The target was ferrous iron transporter B from Campylobacterales, possibly a single domain of it.

Target sequence: MKKIKIALVGQPNVGKSLLINALCKANMKVGNFSGVTIEKASAKTFYKNYEFEVIDLPGTYSLDGYSEEEKITRHFLNQNDYDVIVNVLDATNLERNLILSAELLSLNKKMLLALNMCDEAKKEGIELDTSILSQEFQSQVVEISAKTKENLELLLQKIIILFESKFIPRSQFYTPLCEKSPEKEDLLYL

Starting nanobody, numbered sequentially along the chain: EVKLVESGGGLVQPGGSLRLSCAASGSNFRIYFMGWYRQTPGKQRDLVADIAYNGDTDYGDSVKGRFTISRDNTKNTVYLQMNSLKPEDTAVYYCYGVTEFGDEYWGQGTQVTVSS

The predicted pose of the binder on its target:
């Protein structure tokens, strides 16, 4: 059975905890990140011939911040103790959420975007064009609802595809060999 | 644009066999998962079988041991051999593909009818 370690990343209040509960159901494992008192939560789920370990990182608005949560998230993501990043975004407030997504893209790690709360976005009349986002972030995009469990199987399928792929998402604004990230403001003009 | 074209559906007696095929066209990239879902009126689509580009297979519980999925990666084509067909296998069978970039595609569906 192959194992996939997922770094679950997103801004506060995007529904990360509800998503991990919906995916994993029962086996939350709670501890602390090494050397600090900030809670580390992980859980396991199984789909097809894969064991998924979902590591719930602290909610953060930016990787450049000075809070303990932001430092822990940045430090963890700069290590190689995970296979893929799943960036959870709030579809009802997409522009704000995409700032973090742009910073994650600069890490040159396997990444996908999970647009959560799509049921609420539809009710609010918010129209989502996931093909534009996928092109801009060179990343898979999936619309989900942790609340209704919509598209959670598709999310797991996309994680498998990403894990097995040789492809690493790159910003459309830069070549894959460029180490500079796009400026946060540049992504707001999408 | 990826297009999935199913063939091989039809009417068959209980205990009979059918072979479905589905060819993907319009793509120079890999279709990582290929397979079939089926749907009866008023119900959700259920997984019948799929096969990953690496050959890993997955089957719905009701078809294990009776159905066999295979693929030809050079032709982007997937095959479903359906043996020992039962009336409860009657459904519209939809070809399904997910590209190596995560894009999901569906075929038009082909009717399979198993009746005495």
């Amino acid at each position: 059975m192959k194992k996939i370690k997922i770094a679950l990343v997103g801004q506060p209040n995007v529904g990360k905890s509800l998503l991990i509960n919906a995916l994993c159901k029962a086996n939350m494992k709670v501890g602390n990140f090494s050397g600090v008192t900030i809670e580390k939560a992980s859980a396991k789920t199984f789909y097809k011939n894969y064991e998924f370990e979902v590591i719930d990182l602290p909610g953060t608005y930016s990787l450049d911040g000075y809070s303990e949560e932001e430092k822990i998230t940045r430090h963890f993501l700069n290590q190689n103790d995970y296979d893929v990043i799943v960036n959870v975004l709030d579809a009802t407030n997409l522009e704000r959420n995409l700032i973090l997504s742009a910073e994650l893209l600069s890490l040159n790690k396997k990444m996908l975007l999970a647009l959560n709360m799509c049921d609420e976005a539809k009710k609010e009349g918010i129209e989502l064009d996931t093909s534009i986002l996928s092109q801009e972030f060179q990343s898979q995009v999936v619309e989900i609802s942790a609340k209704t469990k919509e598209n959670l199987e598709l999310l797991l399928q996309k994680i498998i595809i990403l894990f097995e792929s040789k492809f690493i998402p790159r910003s459309q604004f830069y070549t894959p060999l460029c180490e500079k990230s796009p400026e946060k403001e540049d992504l707001l003009y999408l | 644009e990826v297009k999935l074209v199913e063939s091989g559906g039809g009417l068959v007696q209980p205990g009979g066999s059918l072979r479905l095929s589905c060819a993907a066209s319009g793509s120079n990239f890999r279709i990582y998962f290929m397979g079939w879902y089926r749907q009866t009126p008023g119900k959700q689509r259920d997984l019948v079988a799929d096969i990953a580009y690496n050959g890993d297979t997955d089957y719905g519980d009701s078809v294990k041991g009776r159905f066999t999925i295979s693929r030809d990666n050079t032709k982007n084509t997937v095959y479903l051999q359906m043996n020992s067909l039962k009336p409860e296998d009657t459904a519209v069978y939809y070809c399904y593909g997910v590209t190596e970039f995560g894009d999901e595609y569906w075929g038009q569906g082909t009717q399979v009818t198993v009746s005495s």

All structures and binding outcomes here are computed predictions, with no affinity measurements behind them.

The first round made the swap V98L in the nanobody's CDR3, and predicted binding was far stronger. The starting design had no reliable placement on the target, whereas the variant docked with L98 against L154, Q157 and I161 of a target helix. Leucine reaches one carbon farther than valine, which probably let it cover this largely nonpolar patch. The variant became the reference, the best design so far.

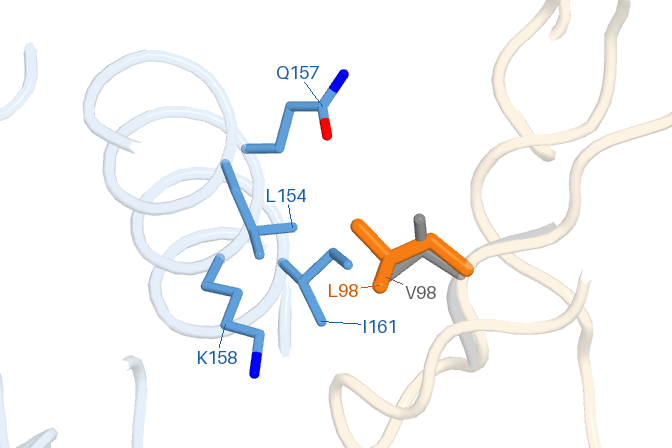
V98L is shown with target L154, Q157, K158 and I161, with the old side chain in gray, the new one in orange and target residues in blue. Here and below, any dashes link polar atoms that lie close in one sampled model; only those that persist from model to model count as bonds in the text.

Round two tried Y96G + F101Y, both in CDR3, and was predicted to destabilize the complex. Y96 had formed a hydrogen bond with target Q157, while glycine made no lasting contact. Tyrosine at 101 only grazed target Q140, as phenylalanine had, and also brushed I161. The missing side chain at 96 is a plausible cause, though the swaps were not separated. Neither was kept.

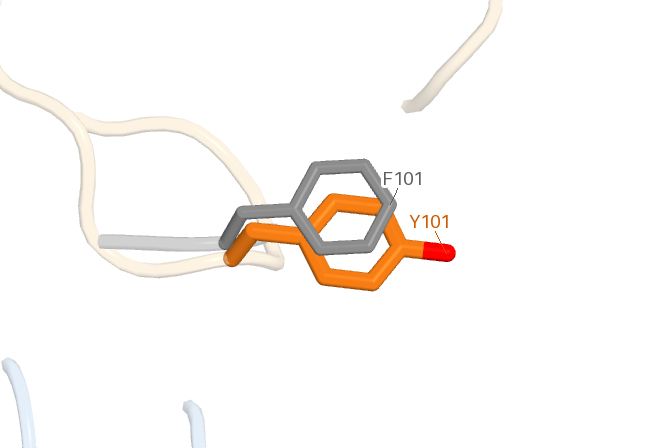
F101Y is shown, with no target residue near enough to be drawn.

Y32V + Y96F, in CDR1 and CDR3, was predicted to bind better. Y32 had rested against target I161 and E164, and valine retained only I161. F96, lacking the hydroxyl, traded the hydrogen bond to target Q157 for a faint touch. The nanobody also shifted. Its Q44 and L47 settled against target E150 and E153 respectively, and its D50 took up hydrogen bonding to Q157, while its D58 lost a salt bridge to K48 and its E104 left L154. The gain may have come from this new seating, and both swaps entered the reference.

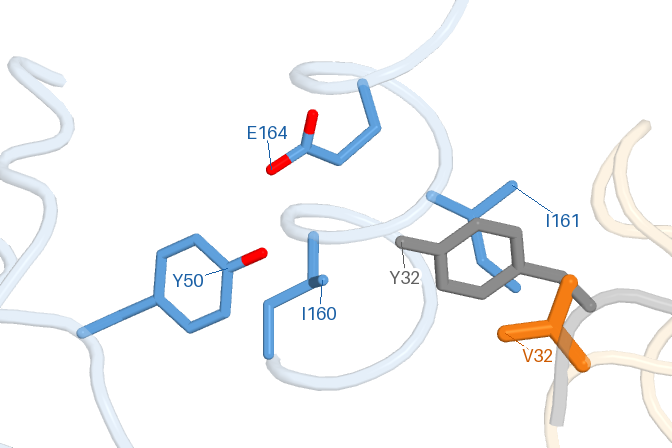
Y32V is shown with target Y50, I160, I161 and E164.

In round four, V32Y + L98A was predicted to be highly damaging. V32 had lain against target I161, and L98 against L154, Q157, K158 and I161, but the variant could not be placed with confidence. Alanine is probably too short to cover that stretch of helix, although the returning tyrosine could also have been responsible. The reference stood.

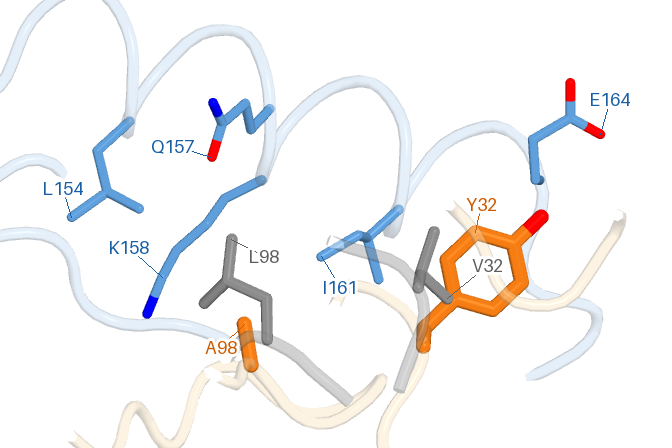
L98A + V32Y is shown with target L154, Q157, K158, I161 and E164.

With F33L + F96S, predicted binding was much weaker. F33, in CDR1, had bridged target K48 and the helix residues Q157, I160 and I161, while F96 had only skimmed Q157. No dependable docking remained once both rings were gone. Leucine keeps the nonpolar character of phenylalanine but lacks its broad, flat face, which may matter for spanning these residues. The pair was dropped.

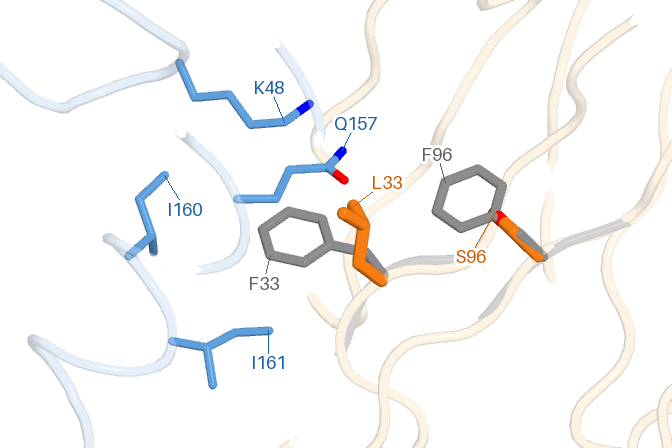
F33L + F96S is laid onto the reference pose, with target K48, Q157, I160 and I161.

Round six combined I31F in CDR1 with F101I in CDR3 and was predicted to bind far worse. I31 had made no persistent target contact, and F101 had only brushed target Q140 and I161, yet the variant had no convincing binding mode. These sparse contacts do not explain the loss, and the reference was unchanged.

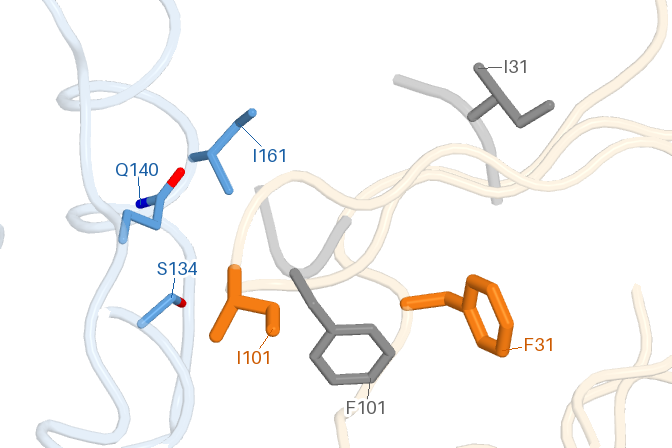
F101I + I31F is shown with target S134, Q140 and I161.

F33L + F96G was predicted to destabilize the complex severely. Again the rings that had met target K48, Q157, I160 and I161 were removed, and the placement became uncertain. The shared F33L suggests a common cause with round five, but both variants also stripped position 96, so neither isolated it. These swaps were set aside.

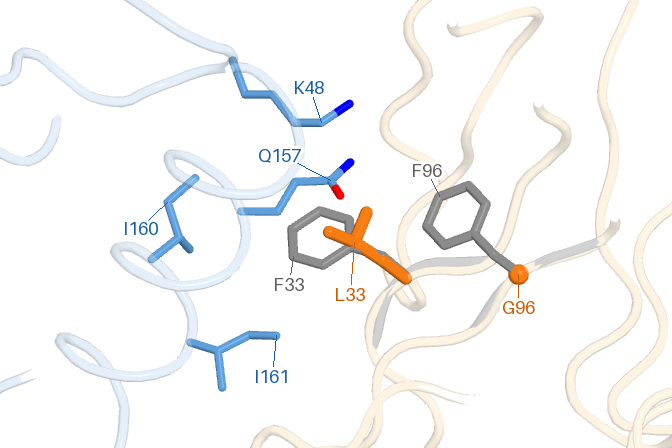
F33L + F96G is laid onto the reference pose, with target K48, Q157, I160 and I161.

Round eight introduced N54D in CDR2 and F101V in CDR3, a pair predicted to be advantageous. Neither asparagine nor aspartate at 54 made steady contact with the target. V101 kept a light touch on target I161 and gave up the one on Q140. Elsewhere, the nanobody's D56 came to rest against target K48, and its L98 lost contact with L154. Extra negative charge may suit a site containing lysines, or the smaller residue at 101 may have eased the fit, but the contacts do not settle this. Both swaps were carried into the reference.

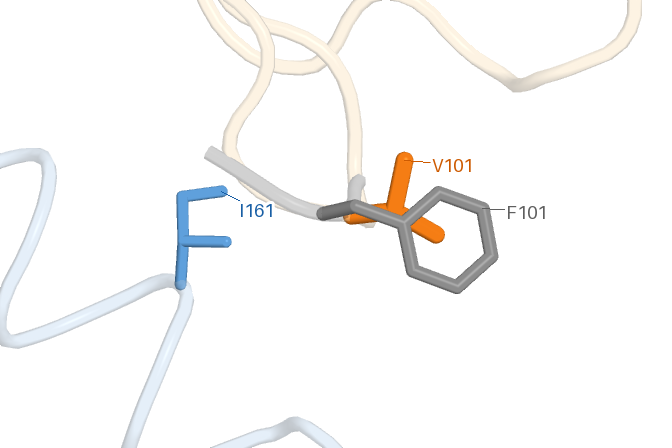
F101V is shown with target I161.

N28I + I51D, in CDR1 and CDR2, was predicted to bind much worse. Position 28 had no stable contact before or after, and D51 lost the slight contact of I51 with target K48. The nanobody's A52 and L98 gained contacts with K48 and L154 respectively, but its F33 left K48, its Q44 lost hydrogen bonds to T148, and its D50 lay close to the like-charged E153. Isoleucine at 51 usually points into a nanobody's core, so a charge there may have distorted the binding face. The pair was discarded.

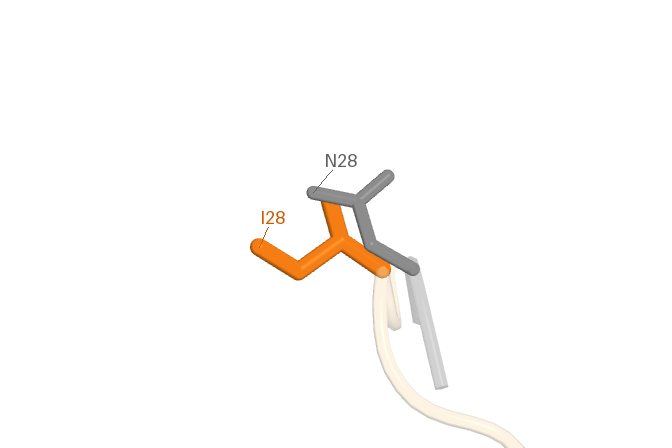
N28I is shown, with no target residue within drawing range.

Round ten made V32Y alone, and predicted binding was far weaker. Tyrosine lay against target I161 just as valine had, and the nanobody's D56 even gained a hydrogen bond to the backbone of target N49. The contacts therefore give no clear reason. The ring had been compatible with the pose of round one, so its bulk may be a problem specifically in the shifted arrangement. This swap could also have contributed to the loss in round four. V32 stayed.

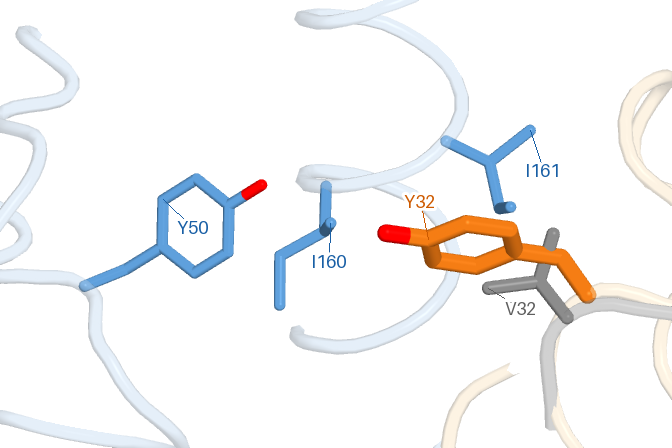
V32Y is shown with target Y50, I160 and I161.

L98I was predicted to be very damaging. L98 had nestled against target Q157, K158 and I161, whereas the isoleucine variant found no reliable pose. The two side chains are the same size, but isoleucine, like the original valine, branches next to the backbone. Together with the alanine variant, this suggests that the helix favors both leucine's reach and its more distant branch point. L98 was retained.

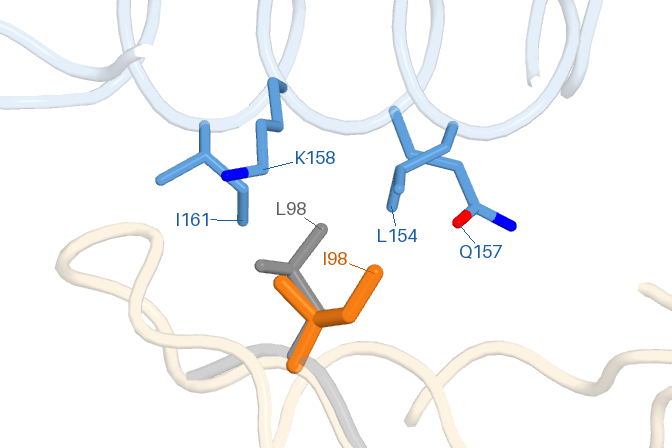
L98I is laid onto the reference pose, with target L154, Q157, K158 and I161.

In round twelve, V101W was predicted to destabilize the complex greatly. Valine had only skimmed target I161, and with tryptophan the docking was no longer dependable. Phenylalanine and tyrosine had both been accommodated here in docked designs, so the larger double ring may have exceeded the available room or altered CDR3. The reference kept V101.

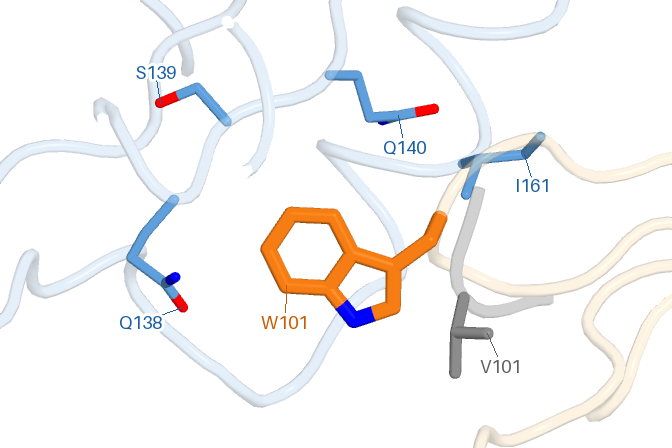
V101W is shown with target Q138, S139, Q140 and I161.

F33H was predicted to bind far worse. Phenylalanine had contacted target K48, Q157, I160 and I161, and histidine left the nanobody without a settled placement. Its smaller, polar ring is probably a poor partner for two isoleucines. With the leucine variants, this points to a need for a side chain that is both broad and nonpolar. F33 remained.

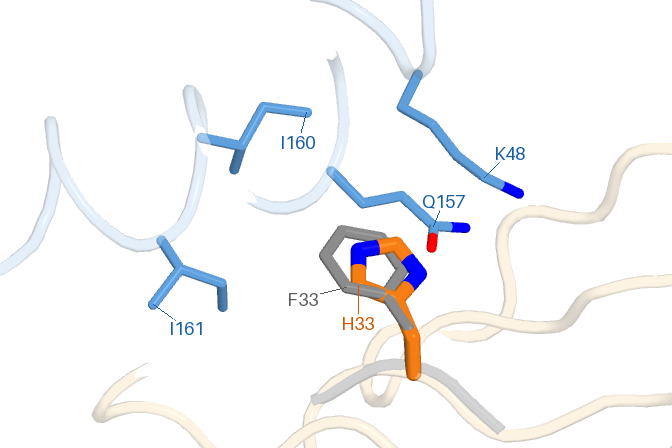
F33H is laid onto the reference pose, with target K48, Q157, I160 and I161.

With E104W in CDR3, predicted binding was much weaker. E104 had formed a salt bridge with target K158, and the variant had no trustworthy pose. Tryptophan removed the negative charge and added bulk, either of which could have upset the fit beside the lysine. The swap was not kept.

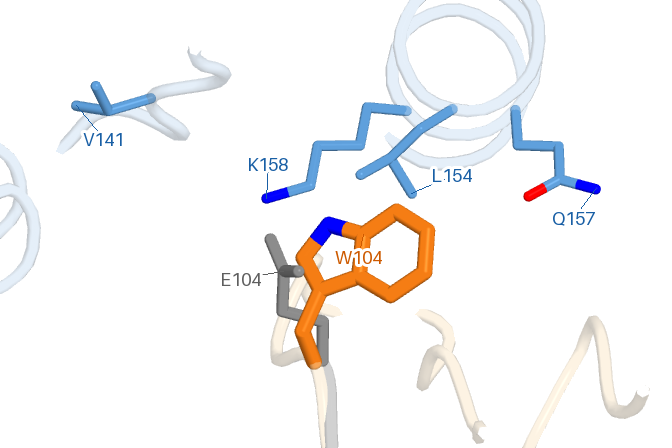
E104W is laid onto the reference pose, with target V141, L154, Q157 and K158.

Round fifteen paired D56I in CDR2 with G102K in CDR3 and was predicted to be severely damaging. D56 had lain against target K48, bonded to it through the backbone and formed a hydrogen bond with N49. G102 had lightly touched target Q140, K158 and I161. The variant could not be docked with confidence. Isoleucine has no hydrogen-bonding side chain, and the new lysine could repel K158, so either swap might account for the result. Neither was adopted.

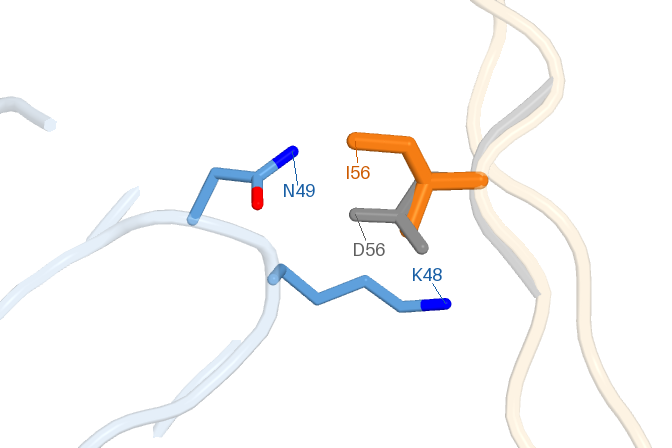
D56I is laid onto the reference pose, with target K48 and N49.

The best design overall was the reference from round eight, carrying Y32V + N54D + Y96F + V98L + F101V. It was predicted to bind far better than the start, with moderate confidence in the modelled interface.

Final sequence: EVKLVESGGGLVQPGGSLRLSCAASGSNFRIVFMGWYRQTPGKQRDLVADIAYDGDTDYGDSVKGRFTISRDNTKNTVYLQMNSLKPEDTAVYYCFGLTEVGDEYWGQGTQVTVSS

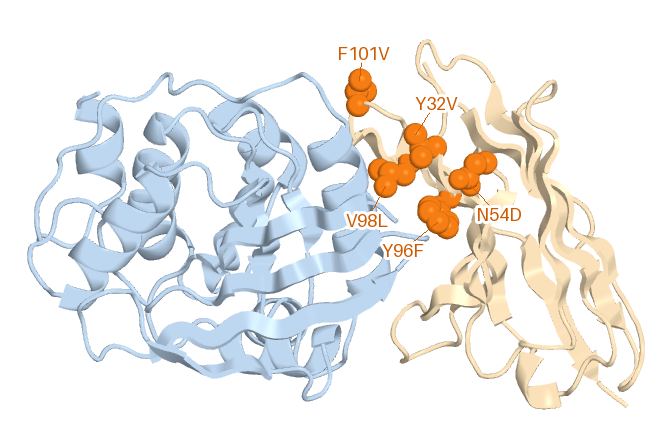
The final complex is shown with the target in pale blue, the nanobody in pale orange and the side chains that differ from the start as orange spheres.

For this target, the predictions favor a closely fitted nonpolar patch against the helix bearing Q157, K158, I160 and I161. The nanobody supplied it with leucine at 98, a broad nonpolar ring at 33 and a compact valine at 32. Acidic side chains bordered the patch: E104 paired with target K158, D50 paired with K48 and hydrogen bonded to Y47 and Q157, and D56 held the K48 and N49 loop. The framework added Q44 against target T148 and E150, and L47 against E153, though these two and D50 were never varied.

The predictions argue against shortening residue 98 or branching it near the backbone, against a smaller or polar residue at 33, and against tyrosine at 32 in this pose or tryptophan at 101 or 104. Less certainly, because the swaps came in pairs, they favor keeping a ring at 96 and aspartate at 56, and avoiding charge at 51 or lysine at 102.